Our target was a DUF2442 domain-containing protein from Bacillota, possibly just one domain of it: MVQIKEVIPQEDYLLEVILNNGSSISLNMKSRLNTVRFRMLADQEFFRKVTSDGRFVSWGDEVEISVSEVFQLAQK

Our binder was a nanobody, which started as: QWQLVESGGGLVQAGGSLRLSCTASGFTISDNPMAWYRQTAGNEREWVAYINRSGSKTYAKSVKGRFTISRDNAKNTVYLQMNSLKPEDTAVYYCATDLPGDSGDSDETYWGQGTPVTVSS

The two are predicted to dock like this:
């Protein structure tokens, strides 16, 4: 089962998601900062505080993305 | 197809309370993050409150401690309980969510029609 090994916040609201199978996905969150769901990520300090438990990418209790949603967001 | 309808606005004296409702049709509110915004004439819409899919809540600094966002999944409705109202809370209040665009390429913010709130001193 594919799980998240590590998440690395990068410049300009890019997020690198490293998977346990050795692959990585680059998510561009900048284009989503005006949406209801991701508005809070516009604060760069908050954006950089990203964590993962293997199944989710999380920013505190407020914003989270499942592994499935990581793939969905990357296809856009 | 998708619709958001705000209600509950009106005229109230400072220090008073109002409860706004936002009823959704065409989609399930528990599957979507929901927010309240407000707008005064000549200004951009200002974020007020947010509730994520798991029920976690966040508020703008100017309303924290006075306003409470909540939802009733059985009624497909989001609420904004506004207490200790001040004249500066006067605005048109909108609920909002993100839904897929017509092409399905990306999510777009959808807004209700708004419900006006006037707080007199």
């Amino acid at each position: 089962m594919v799980q998240i090994k590590e998440v690395i916040p990068q410049e300009d609201y890019l997020l690198e998601v490293i998977l346990n199978n050795g692959s990585s996905i680059s998510l561009n969150m900048k284009s989503r900062l005006n949406t209801v769901r991701f508005r809070m990520l516009a604060d760069q300090e908050f954006f950089r505080k990203v964590t993962s438990d293997g199944r989710f990418v999380s920013w505190g209790d407020e914003v989270e993305i499942s592994v499935s949603e990581v793939f969905q967001l990357a296809q856009k | 197809q998708w619709q958001l309808v705000e209600s509950g606005g009106g005229l109230v004296q400072a220090g008073g309370s109002l409860r706004l409702s936002c009823t959704a049709s065409g989609f399930t509110i528990s599957d979507n993050p929901m927010a309240w915004y407000r707008q005064t004439a000549g200004n951009e819409r200002e974020w007020v409150a947010y509730i994520n899919r798991s029920g976690s809540k966040t508020y703008a600094k100017s309303v924290k401690g006075r306003f409470t966002i909540s939802r009733d999944n059985a009624k497909n409705t989001v609420y904004l309980q506004m207490n200790s109202l001040k004249p500066e809370d006067t605005a048109v209040y909108y609920c909002a969510t993100d839904l897929p665009g017509d092409s399905g390429d990306s999510d777009e913010t959808y807004w209700g029609q708004g419900t006006p709130v006037t707080v007199s001193s």

The site combined the target's helical residues R32, R39, M40, E69 and L73, strand residues E62 to E64, and loop residues N34 to R37, D61 and K76. The nanobody's CDR2 lay along the acidic stretch around D61, while its CDR3 met T35 to R37. Numbers run sequentially along each chain, not by an antibody scheme, and every edit was to the nanobody. Every structure and binding effect here was a computational prediction, not a measurement.

The first mutant was Y50N+S56R, in CDR2. Y50 had rested on the target's V36 and M40 and hydrogen-bonded to its E62 backbone, while S56 had bonded to its D61 backbone. Predicted affinity was lower, so the start remained our baseline, the design to beat. No reliable pose emerged, leaving the cause open.

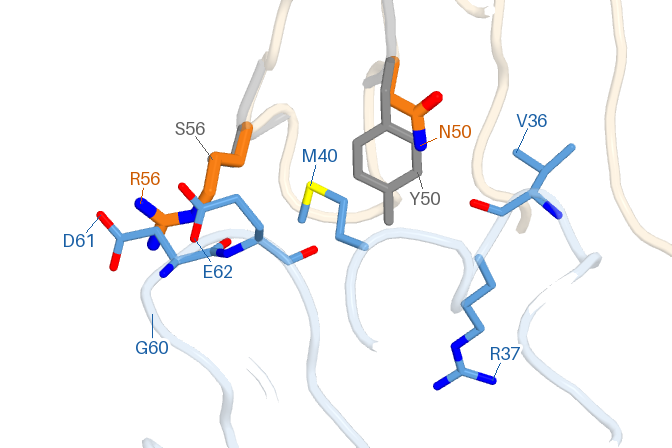
Y50N+S56R laid onto the earlier pose, with old side chains gray, new ones orange, and target residues, including V36, M40, D61 and E62, blue. Here and below, any dashes link polar atoms that lie close in one sampled model; the text goes by what most predictions agree on, which may be fewer bonds.

Next came S54R+T109V. S54 had made no steady contact, and T109, in CDR3, had grazed the target's N34, T35 and V36. Modelled binding improved, and this became the baseline. V109 packed against the target's T35 and V36, while R54 only brushed its D61 and E64. A better hydrophobic fit or a positive charge near those acids may have helped.

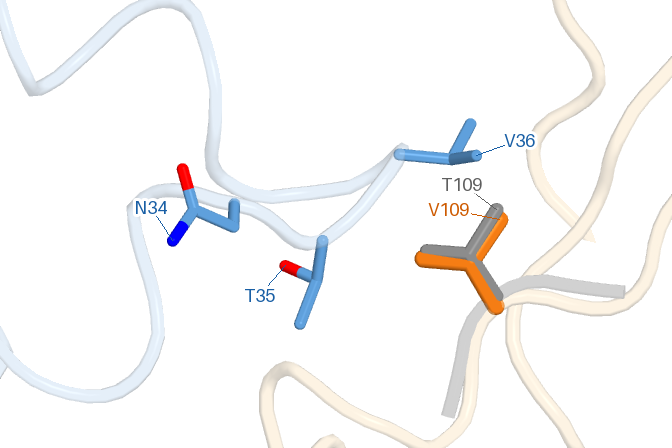
T109V beside the target's N34, T35 and V36.

Y50D+R54K replaced the tyrosine lying on the target's V36 and M40 and the arginine near its D61 and E64. The pair was predicted to be highly detrimental and was dropped. D50 and K54 formed salt bridges with the target's R39 and E64, respectively, but these apparently could not replace the ring's packing and backbone hydrogen bond.

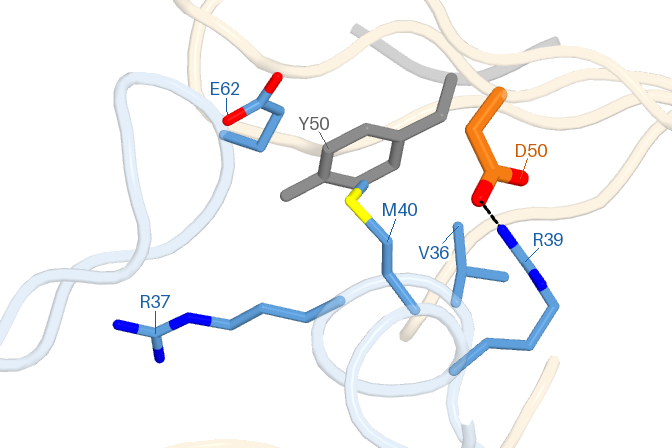
Y50D with the target's V36, R39, M40 and E62.

In CDR3, D105S+S106D moved an aspartate along by one position. D105 had skimmed the target's R32 and K76, and S106 had lacked a steady partner. This mutant was expected to attach more firmly, and became the baseline. D106 formed a salt bridge with the target's R32 and packed against its K76, which also hydrogen-bonded with the backbone of the nanobody's S105. The negative charge seemed better placed for this basic patch.

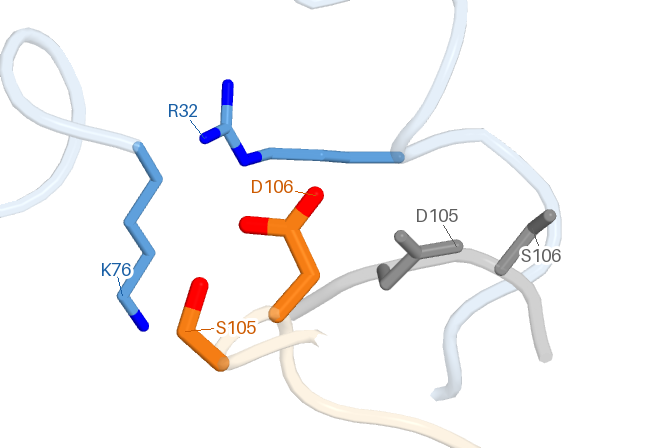
D105S+S106D near the target's R32 and K76, with the old binder laid onto the new pose.

T58P changed a CDR2 threonine that sat against the target's M40. The mutant showed poorer predicted binding, so T58 stayed. P58 kept that contact and added the target's E62, while the nanobody's V109 came off the target's V36. Proline restricts the backbone and lacks an amide hydrogen, so it may have strained this segment.

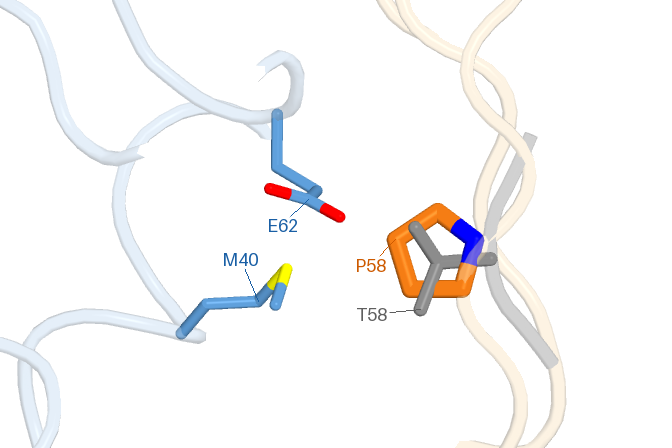
T58P beside the target's M40 and E62.

A35M+D106E lengthened A35, a CDR1 residue by then touching the target's V36, and D106, the partner of its R32 and K76. Computed affinity was far lower, and the baseline stood. Without a trustworthy pose, crowding by methionine or misplacement of the charge could only be guesses.

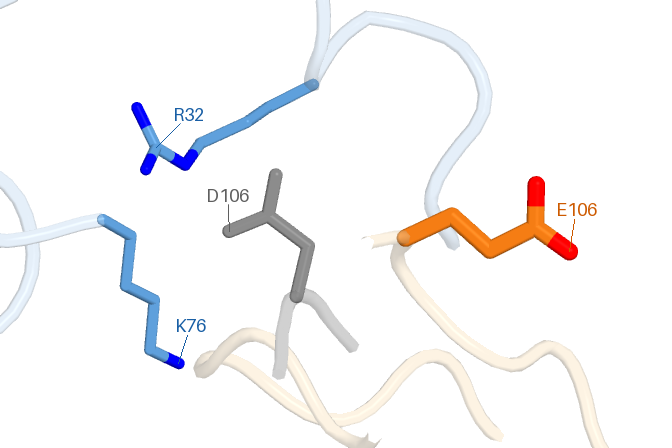
D106E laid onto the earlier pose, by the target's R32 and K76.

R53K altered a CDR2 arginine that formed a salt bridge with the target's E69 but also lay near its positive R37. Predicted binding remained comparable, and R53 was retained. K53 merely grazed the target's E64. Perhaps lost attraction and relieved repulsion cancelled out, or that bridge was worth little.

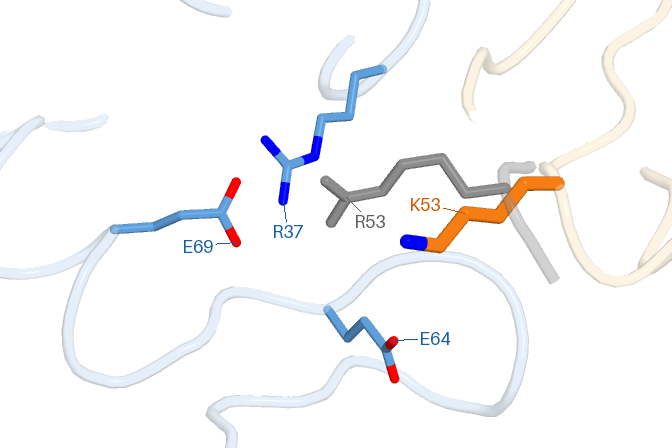
R53K among the target's R37, E64 and E69.

Y50F+D106S removed the hydroxyl that bonded to the target's E62 backbone and the carboxylate that paired with its R32. The combination was computed to be detrimental and was set aside. F50 still covered the target's V36 and M40, while S106 hardly reached its K76. Either missing polar interaction could have been responsible.

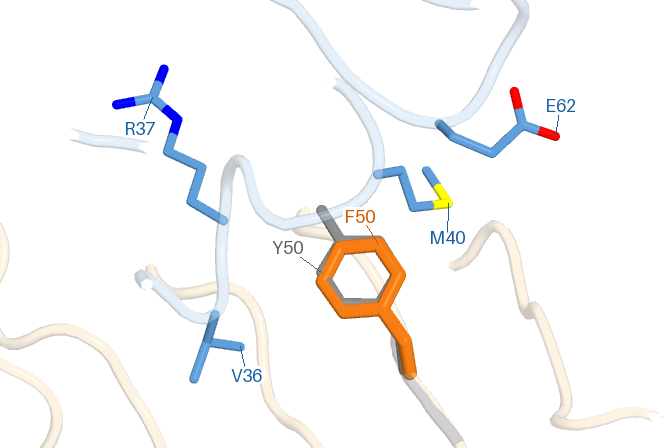
Y50F with the target's V36, M40 and E62.

P33A changed a CDR1 proline that leaned on the target's R37. Carrying it, the nanobody was predicted to attach much more firmly, giving us a new baseline. A33 touched the same arginine, and the nanobody's Y50 gained packing against the target's E62. The contacts hardly explained so large an effect, though removing the rigid ring may have let the interface settle.

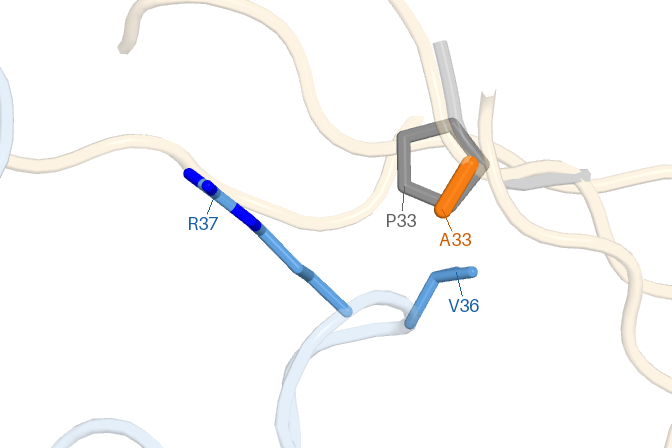
P33A next to the target's V36 and R37.

R54S+S56G trimmed CDR2, where R54 had come to form a salt bridge with the target's E64 and S56 held its D61 backbone. Modelled binding was much poorer, and neither edit was kept. S54 hydrogen-bonded to the target's E64, while G56 scarcely met its D61. A looser grip on the acidic stretch, or a floppier loop, was a plausible cause.

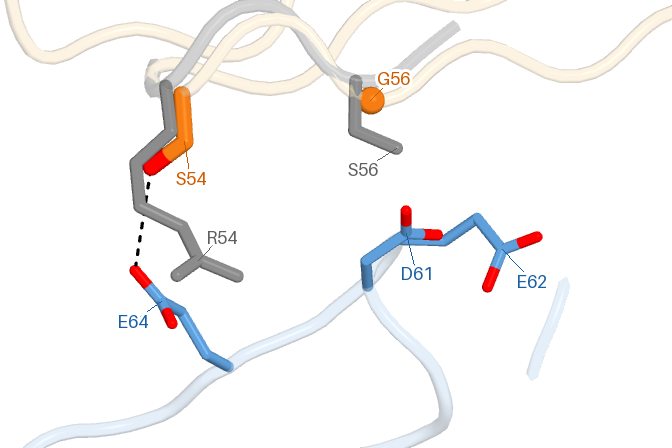
R54S+S56G along the target's D61, E62 and E64.

T97F+D107L replaced CDR3 residues that had only brushed the target's V36 and T35, respectively. Predicted affinity fell far below the baseline, which stayed. F97 gained nothing, and L107 reached the target's F38 while the nanobody's V109 left the target's V36. The contacts gave no clear explanation, although added bulk might have reshaped the loop.

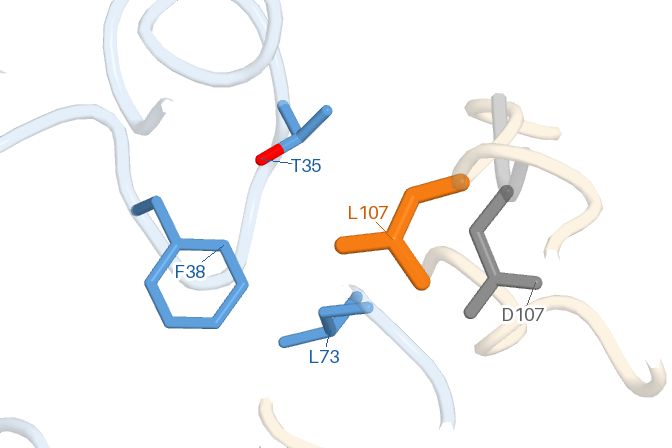
D107L with the target's T35, F38 and L73.

Then came N52M+T58V. N52, in CDR2, had hydrogen-bonded to the target's backbone at D61 and E62, and T58 had touched its M40. Computed binding deteriorated sharply, and the mutant was discarded. There was no dependable pose, but methionine cannot reproduce asparagine's hydrogen bonds, which offered one possible reason.

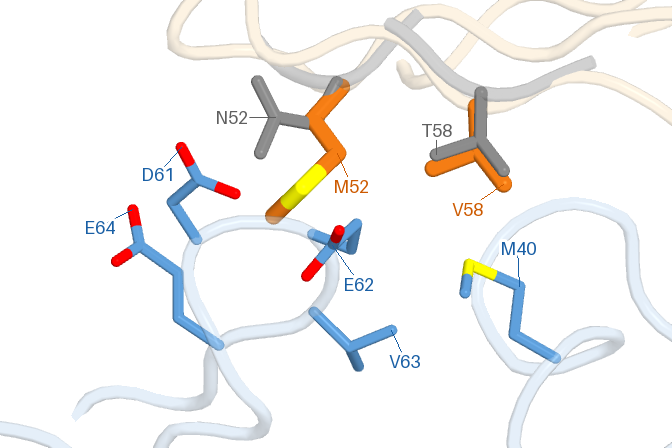
N52M+T58V with the target's M40 and D61 to E64.

S105V changed a serine that by then only skimmed the target's K76. The edit was predicted to be detrimental, so S105 remained. V105 packed against the target's L73, but the neighbouring D106 lost hold of the target's R32 and K76. The hydrophobic contact seemed to have displaced something more valuable.

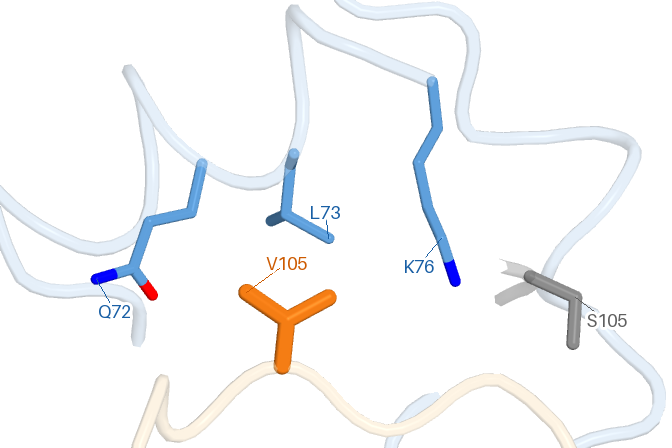
S105V near the target's Q72, L73 and K76, with the old binder laid onto the new pose.

N52D+R53S replaced the asparagine on the target's D61 and E62 backbone and the arginine then bridging its E64 and E69. The nanobody was expected to attach far less firmly, and the baseline held. No convincing pose was found, though a more negative CDR2 would plausibly be repelled by these acids.

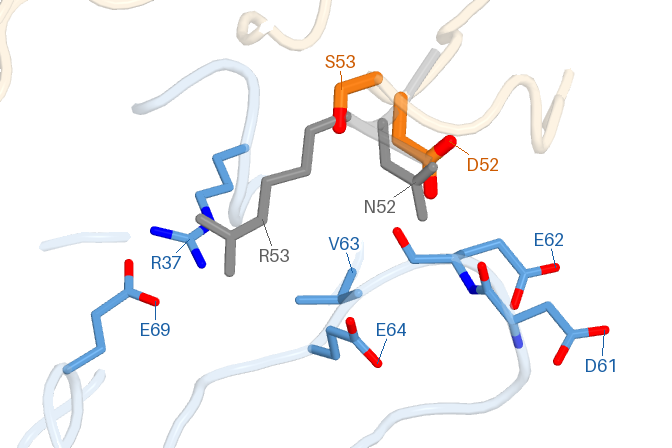
N52D+R53S with the target's R37, D61, E62, E64 and E69.

In Y50M+G104D, the outgoing tyrosine had contacted the target's V36, M40 and E62, and the CDR3 glycine had grazed its K76. This mutant showed poorer modelled binding and went no further. M50 kept only the contact with V36, and D104 found no steady partner. A flexible chain probably substituted poorly for the ring and hydroxyl, though the glycine's loss may also have counted.

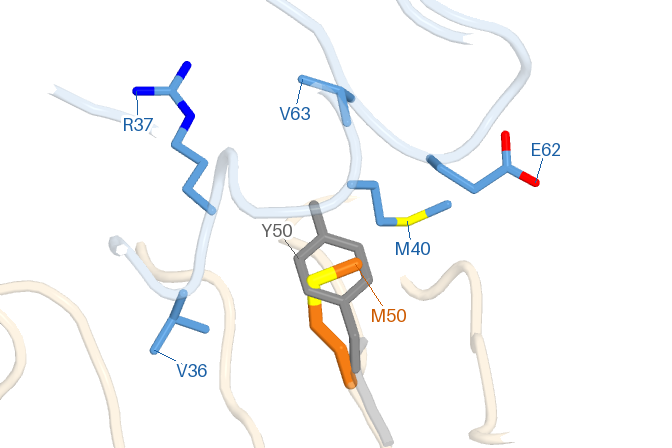
Y50M beside the target's V36, M40 and E62.

G104I+D106N changed that same glycine and the aspartate lying against the target's R32 and K76. Predicted affinity was far lower, leaving the baseline unchanged. I104 spread over the target's R37, F38, E69, Q72 and L73, but N106 made no salt bridge, and the nanobody's A35 and V109 both left the target's V36. The new packing apparently did not repay those losses.

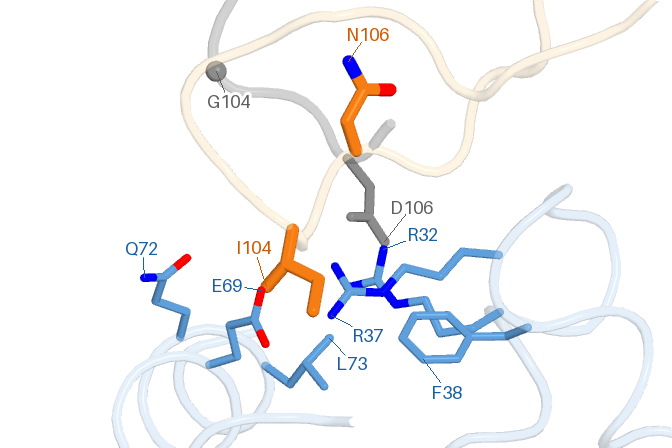
G104I+D106N by the target's R32, R37, F38 and L73, with the old binder laid onto the new pose.

A33D put an acid where alanine had touched the target's R37. Modelled binding deteriorated, so A33 stayed. D33 formed a salt bridge with that arginine, while the nanobody's R53 lost its bridge to the target's E69. Since R53K had shed that bridge without a predicted penalty, the cost of stripping water from the aspartate was perhaps the better explanation.

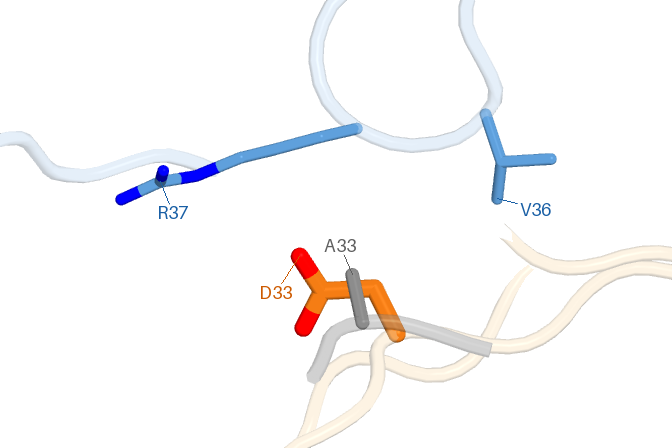
A33D next to the target's V36 and R37.

N52G+R54H removed the side chains that held the target's D61 and E62 backbone and paired with its E64. The combination was predicted to be severely detrimental and was not kept. H54 took up packing and hydrogen bonds at the target's D61 and E62, but G52 hardly reached E62, and the nanobody's Y50 lost its hold on that residue. CDR2 seemed to have settled into a less favorable arrangement.

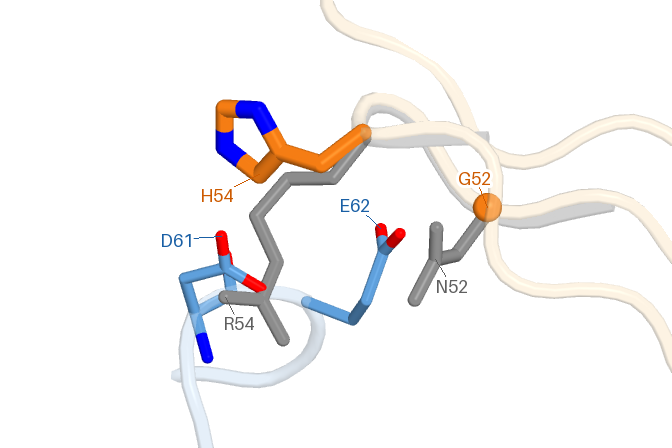
N52G+R54H at the target's D61 and E62, with the old binder laid onto the new pose.

The best design overall, predicted to bind far better than the start and with a confidently modelled interface, carried P33A+S54R+D105S+S106D+T109V: QWQLVESGGGLVQAGGSLRLSCTASGFTISDNAMAWYRQTAGNEREWVAYINRRGSKTYAKSVKGRFTISRDNAKNTVYLQMNSLKPEDTAVYYCATDLPGDSGSDDEVYWGQGTPVTVSS

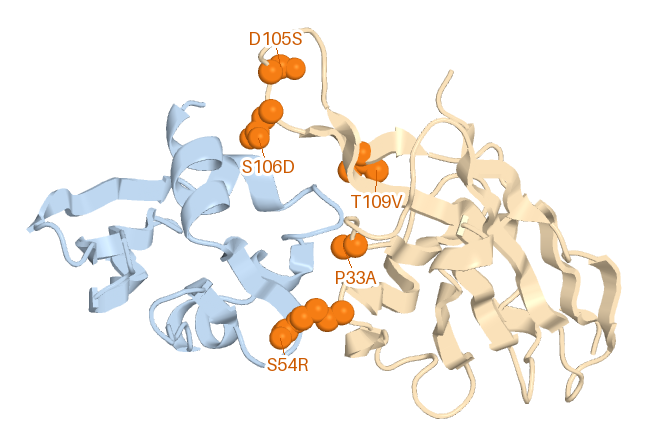
The final complex, with the target pale blue, the nanobody pale orange, and side chains that differ from the start as orange spheres.

So what did this target want? At the center, the predictions favored close packing around its V36 and M40: tyrosine at nanobody position 50, with both ring and hydroxyl engaged, alongside A35, T58 and V109. The nanobody's W47 lay on the target's R39 and its D98 bonded to the target's V36 and R37 backbone, though neither was varied. The clearest single preference was at position 33, facing the target's R37, where small, neutral alanine beat both proline and aspartate.

Elsewhere they favored complementary polar chemistry, although much of that evidence came from paired edits. The target's acidic stretch suited N52 and S56 for hydrogen bonds to its backbone, with arginine at 54 and either arginine or lysine at 53. Its basic R32 and K76 suited aspartate at 106, with serine beside it. The predictions argued against acids or proline at the CDR2 positions where they were tried, and against added hydrophobic bulk in CDR3 at 97, 104, 105 and 107. Repeatedly, a new salt bridge or patch of packing failed to improve predicted binding when established contacts were lost along the way.